Biochemist: The target is a carrier domain-containing protein from Streptomycetaceae: MKVEEVVRCLLTDKFGVDASDIESHVPLRRLRMDSLALEELRLLVEERLDVDLDAVELTSRDTVGHLLGAVQSAARNGGTA

The starting binder is a nanobody, numbered sequentially along its chain: QVQLQESGGGLVQAGGSLRLSCTTSGFTSNRYAISWFRQAPGEEREFVGEIKVVTGNTRYADSVKGRFTISRDNAKNTFYLQMNSLKTEDTAVYYCARIYGIYSGGVVSYIFDPWGQGTQVTVSS

Folding the sequences together gives this model.
């Protein structure tokens, strides 16, 4: 399963984000992803993709593109490479 | 059944230190994390740090990294938040919460339950 598809599904299905709002340049705070939501998202991504995100810094100021890039990088380095 | 209780809050001068405790009871699994959040008046809760119980791995918000440390006492199921070099912006009510996964139909959901009732930390200049 592709990283992007997993993250998109989590945002829409778990967090109620409108799919049309999920674009690479959009800051996570615009999607109403506060600190609590981001912590939950991190754990869900770690479980679904069997990746380690402990070294990844994510804040509500970061963009969707930054999130996707960080998860893809973690997946290549930690779990699937 | 499952309970969390924070303690150790108070008034401290900037540059000082404080240690918060989060005492857990009724837990039957080690597949969870303990997370610390804080909330200043008029703000949403802000992540502070977490410890994943199975691995012992910790993670911290950038705003507290290097100043705060999470540890545990296995014998008593107590988790500590050691706060050093405190700043006035650290003033908040601090909460601990358990985060664990629930499987339903092959899909995991993460739940923040229980939450503690919070302990006030006030950092004066």

Structural biologist: All structures and binding outcomes here are computed, with no measurements behind them.

Biochemist: The first round gives the binder arginine in place of Ile99, which touches target Leu43, and tryptophan in place of Phe112, which touches target Leu36 and Glu39. Should I worry about binding?

Structural biologist: No, predicted binding improves, and both edits carry forward. Arg99 still meets target Leu43, while Trp112 keeps the old contacts and adds target Glu40 and Leu43. The broader ring may help, although binder Lys52 loses its salt bridge to target Glu46.

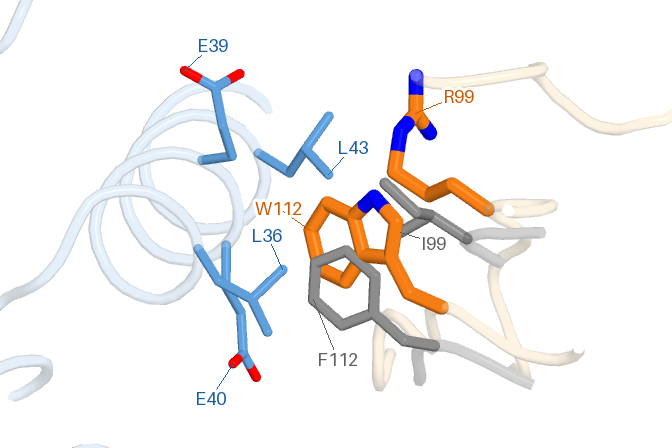
Arg99 and Trp112 near target Leu36, Glu39, Glu40 and Leu43, with old side chains gray, new ones orange and target residues blue. Throughout, dashed lines are the polar contacts of just the one model drawn; the description keeps to bonds found in a majority of the models.

Biochemist: Binder Tyr110 rests against target Leu43 and Leu44, and Arg99 against that same Leu43. True or false: arginine in place of Tyr110 and tyrosine in place of Arg99 cost binding.

Structural biologist: True, the predicted loss against the best design so far is large. No reliable pose emerges; perhaps a charge at 110 suits those leucines poorly.

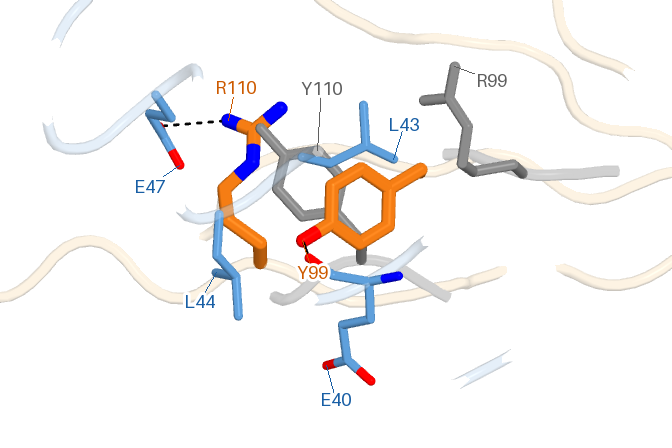
Arg110 and Tyr99 near target Glu40, Leu43, Leu44 and Glu47.

Biochemist: Binder Arg59 forms a salt bridge with target Glu39, Val108 touches target Glu47, and Tyr110 covers the leucines. Do serine in place of Arg59, asparagine in place of Val108 and alanine in place of Tyr110 strengthen binding?

Structural biologist: No, modelled binding is far weaker, with no dependable pose. Shortening 59 and 110 probably sacrifices both charge pairing and packing.

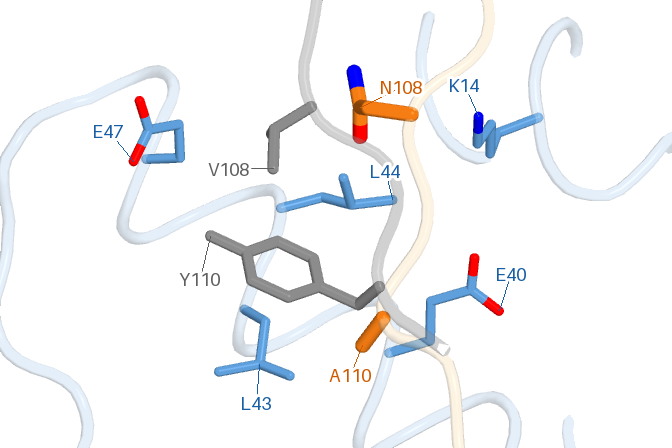
Asn108 and Ala110 on the earlier pose, near target Leu43, Leu44 and Glu47.

Biochemist: Next come phenylalanine in place of Tyr103, which hydrogen-bonds to target Glu47, alanine in place of Tyr110 and tyrosine in place of Trp112, both leucine contacts. Should I be concerned?

Structural biologist: Yes, binding is predicted to fall sharply. The placement is uncertain, but losing a hydroxyl and much hydrophobic surface could explain it.

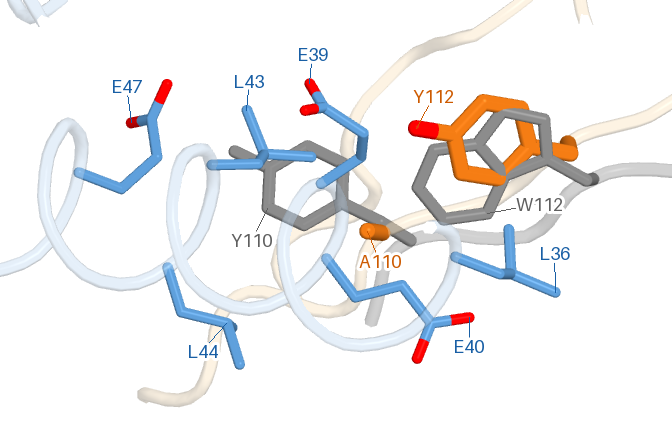
Tyr112 and Ala110 near target Leu36, Glu39, Leu43 and Leu44.

Biochemist: True or false: threonine in place of Ile102 and glutamate in place of Ser104, neither a steady target contact, cost binding.

Structural biologist: True, heavily, in the prediction, and no pose is trustworthy. Contacts don't explain it, though the acidic target surface might repel glutamate.

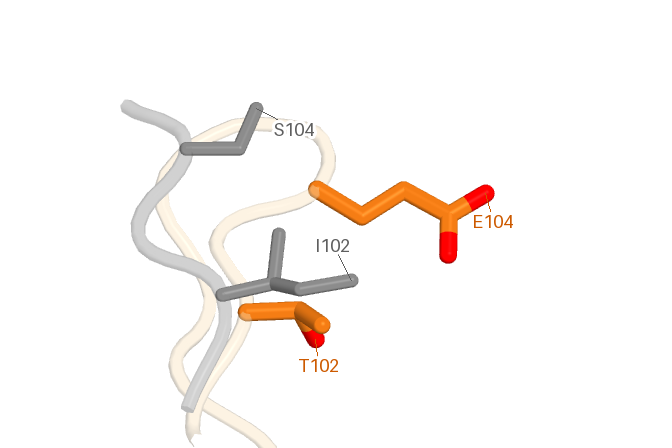
The binder's edits to Thr102 and Glu104.

Biochemist: Does the hold tighten with aspartate in place of Arg59, target Glu39's partner, and valine in place of Trp112, which spans target Leu36 to Leu43?

Structural biologist: No, it is predicted to loosen greatly, leaving no clear pose. Aspartate would face acidic neighbours, and valine probably covers too little.

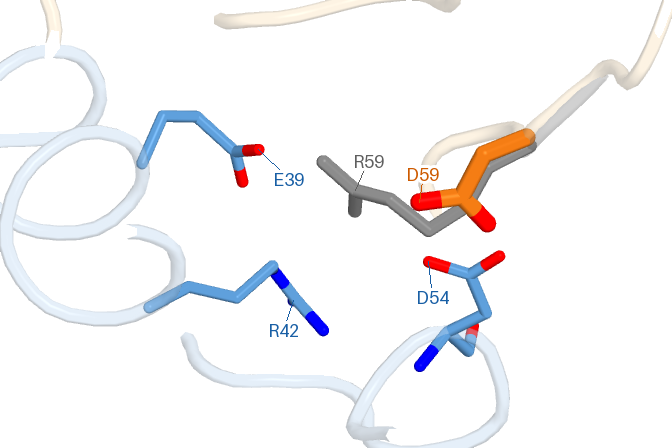
Asp59 on the earlier pose, near target Glu39, Arg42 and Asp54.

Biochemist: Should I worry about serine in place of Arg31 and threonine in place of Ile102? Neither original consistently touches the target.

Structural biologist: Yes, predicted binding worsens, and the pose is unresolved. Thr102 features in two losses, so isoleucine might support the CDR3 loop, though neither round isolates it.

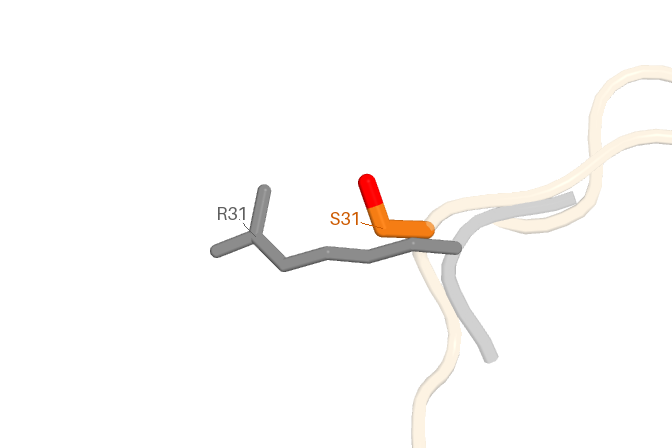
The binder's edit to Ser31.

Biochemist: True or false: lysine in place of Arg99, against target Leu43, and phenylalanine in place of Tyr103, hydrogen-bonded to target Glu47, cost binding.

Structural biologist: True, computed binding drops steeply, without a convincing pose. Both edits look conservative, but phenylalanine cannot make that hydrogen bond, and lysine may pack differently.

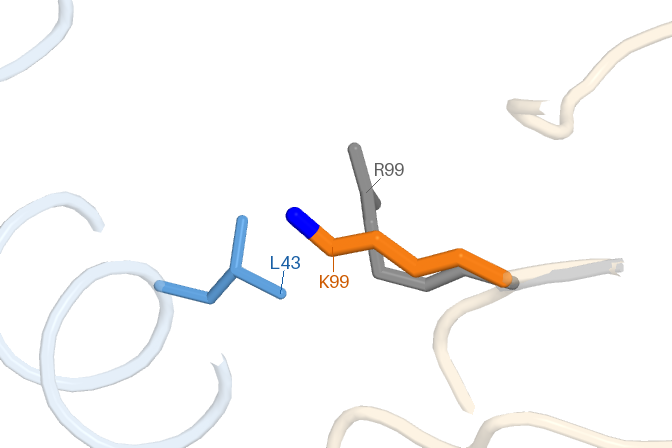
Lys99 on the earlier pose, beside target Leu43.

Biochemist: Do lysine in place of Arg31 and isoleucine in place of Val107 strengthen binding? Both positions lack steady target contacts.

Structural biologist: Yes, predicted binding strengthens, making this the best design so far. Neither new residue gains a steady contact, so any benefit is presumably indirect.

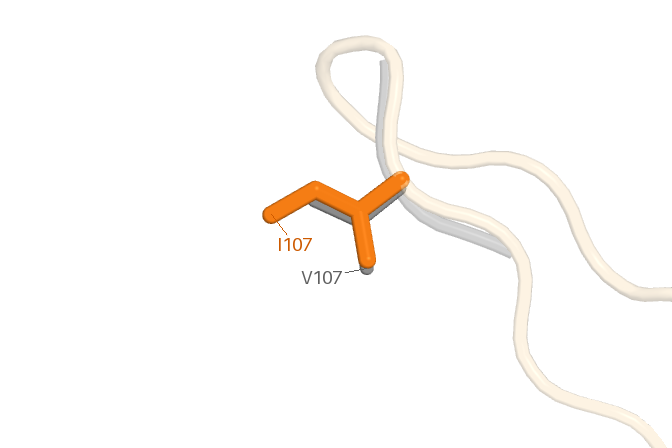
The binder's edit to Ile107.

Biochemist: Binder Lys52 and Arg59 pair with target Asp54 and Glu39 respectively, while Tyr103 now only grazes target Glu47. Should I fear histidine in place of both Lys52 and Tyr103, with tryptophan in place of Arg59?

Structural biologist: Yes, predicted binding is far worse. The pose changes: His52 and Trp59 meet target Glu47, while His103 hydrogen-bonds to target Leu49's backbone and touches target Val51 and Ala75. Losing both salt bridges probably unseats the binder.

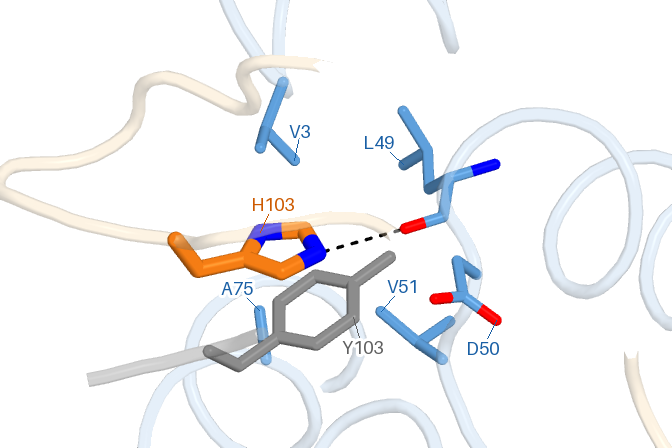
His103 near target Leu49, Val51 and Ala75, with the old binder overlaid on the new pose.

Biochemist: True or false: tyrosine in place of Arg59, paired with target Glu39, and asparagine in place of Trp112, covering target Leu36 and Leu43, cost binding.

Structural biologist: True, a large loss is expected, and no pose is reliable. Tyrosine lacks the charge, and small, polar asparagine likely suits leucines badly.

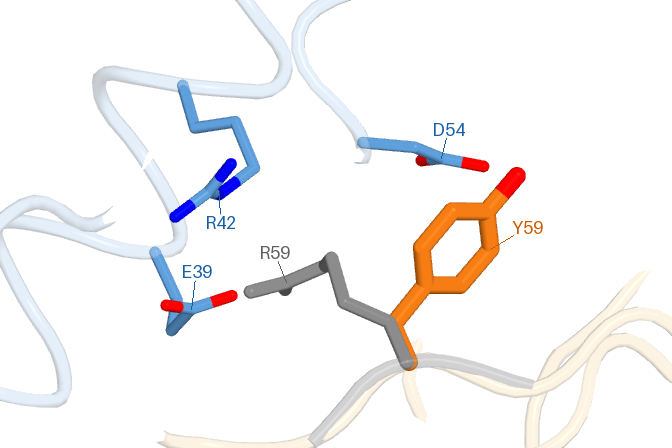
Tyr59 on the earlier pose, near target Glu39, Arg42 and Asp54.

Biochemist: Does binding strengthen with tryptophan in place of Val53, which lacks steady contacts, and phenylalanine in place of both Arg99 and Trp112, which share target Leu43?

Structural biologist: No, modelled binding weakens greatly. Trp53 gains no steady contact. Phe99 adds target Glu40 and Leu44, but Phe112 loses target Glu39, Tyr110 loses target Leu43, and Val108 loses target Glu47. A ring at 99 may displace its neighbours.

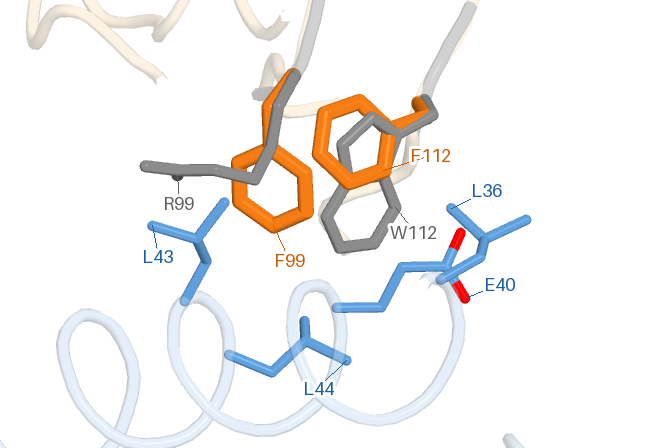
Phe99 and Phe112 near target Leu36, Glu40, Leu43 and Leu44, with the old binder overlaid on the new pose.

Biochemist: Should I worry about serine in place of Val54 and glutamate in place of Ser104, both without lasting target contacts?

Structural biologist: Yes, predicted binding declines. Neither replacement makes lasting contact either; Glu104 again suggests longer-range repulsion, without proving it.

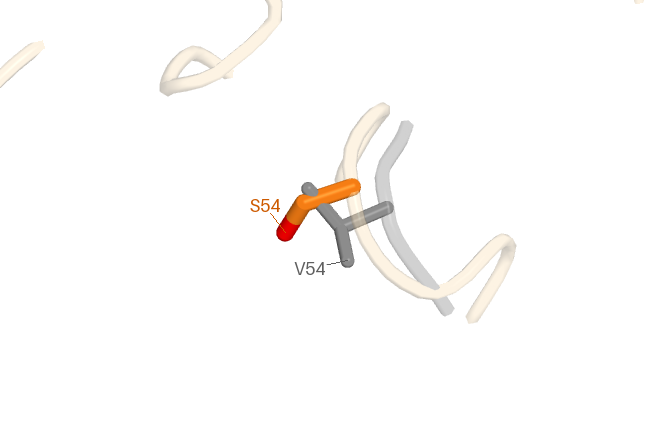
The binder's edit to Ser54.

Biochemist: True or false: aspartate in place of Arg59, bridging to target Glu39, and phenylalanine in place of Arg99, touching target Leu43, cost binding.

Structural biologist: True, the computed loss is large, with no credible pose. Reversing the charge near target Glu39 and Asp54 plausibly contributes.

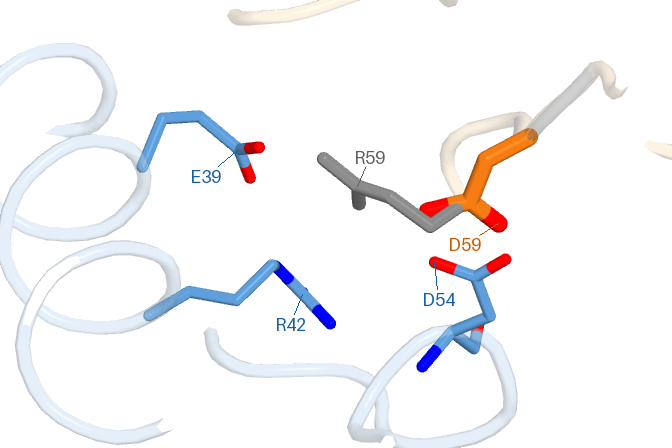
Asp59 overlaid on the earlier pose, beside target Glu39, Arg42 and Asp54.

Biochemist: Do glutamine in place of Arg99, alanine in place of Gly101 and valine in place of Ser104 strengthen binding? Only Arg99 steadily touches the target, at Leu43.

Structural biologist: Yes, predicted binding improves, and all three carry forward. Gln99 keeps that contact, the others gain none, and binder Glu50 comes near the like-charged target Glu39. Contacts don't explain the gain; perhaps the loop stiffens.

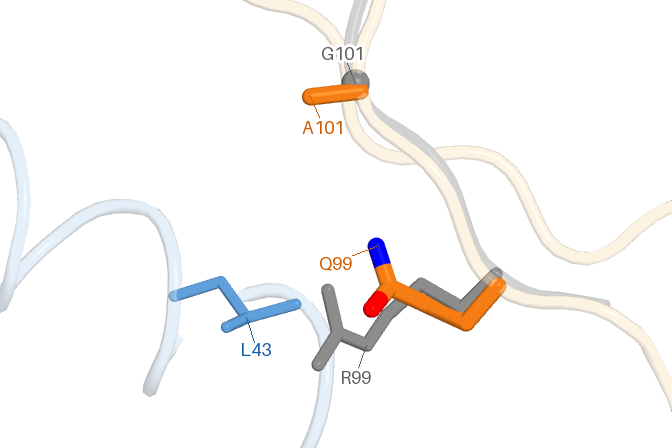
Gln99 and Ala101, with target Leu43.

Biochemist: Should I worry about tryptophan in place of Ser109, which brushes target Lys14, and isoleucine in place of Tyr110, on target Leu43 and Leu44?

Structural biologist: Yes, predicted binding suffers badly, although both keep the same partners. Isoleucine may fit less well than a flat ring, or tryptophan may strain the loop.

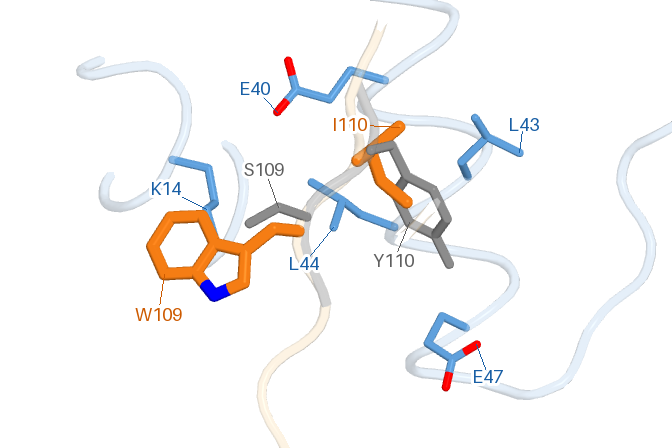
Trp109 and Ile110 near target Lys14, Leu43 and Leu44.

Biochemist: True or false: glycine in place of Ala101 and proline in place of Ile107, neither in steady target contact, cost binding.

Structural biologist: True, modelled binding falls a long way. Neither gains a contact. Earlier designs tolerate Gly101, so I suspect proline distorts the loop.

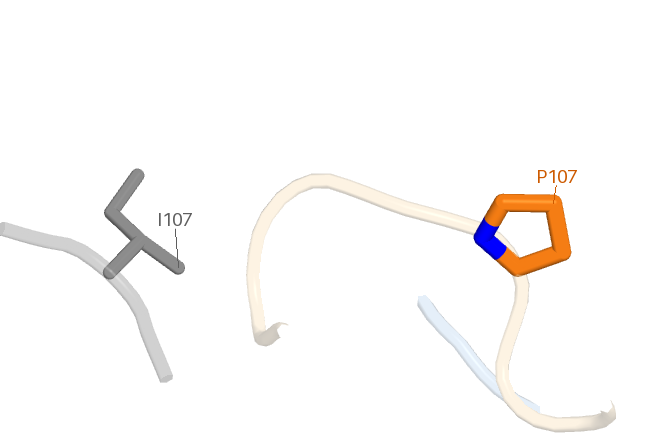
Pro107, with the old binder overlaid on the new pose.

Biochemist: Which design is best overall?

Structural biologist: The one with Lys31, Gln99, Ala101, Val104, Ile107 and Trp112, whose interface is confidently modelled and whose predicted binding far exceeds the starting design's: QVQLQESGGGLVQAGGSLRLSCTTSGFTSNKYAISWFRQAPGEEREFVGEIKVVTGNTRYADSVKGRFTISRDNAKNTFYLQMNSLKTEDTAVYYCARQYAIYVGGIVSYIWDPWGQGTQVTVSS

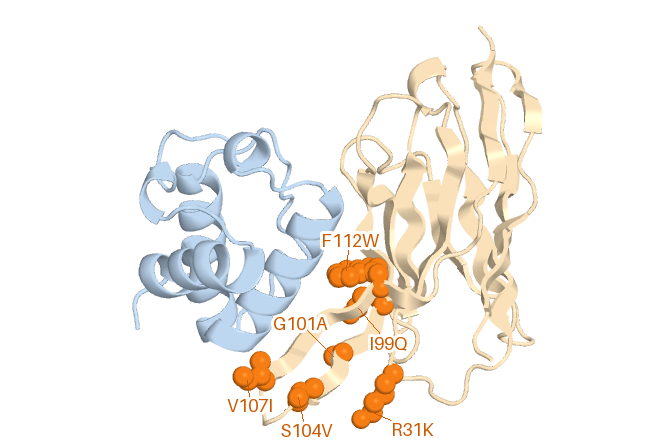
The final complex, with the target pale blue, the binder pale orange and changed side chains as orange spheres.

Biochemist: What does this target want from a binder?

Structural biologist: The predictions favor covering its helical leucines and pairing with the nearby acids. That means large aromatics on the binder: Trp112 over target Leu36 and Leu43, Tyr110 over target Leu43 and Leu44, and framework Phe37 and Trp115 against target Leu36. It also means positive Lys52 and Arg59, opposite target Asp54 and Glu39. Binder Gln99 and Val108 add packing without charge.

The predictions disfavor shrinking Tyr110 or Trp112, removing those salt bridges, adding acids at 59 or 104, and placing rings at 99, threonine at 102 or proline at 107. Because every round combines edits, each individual preference remains an inference.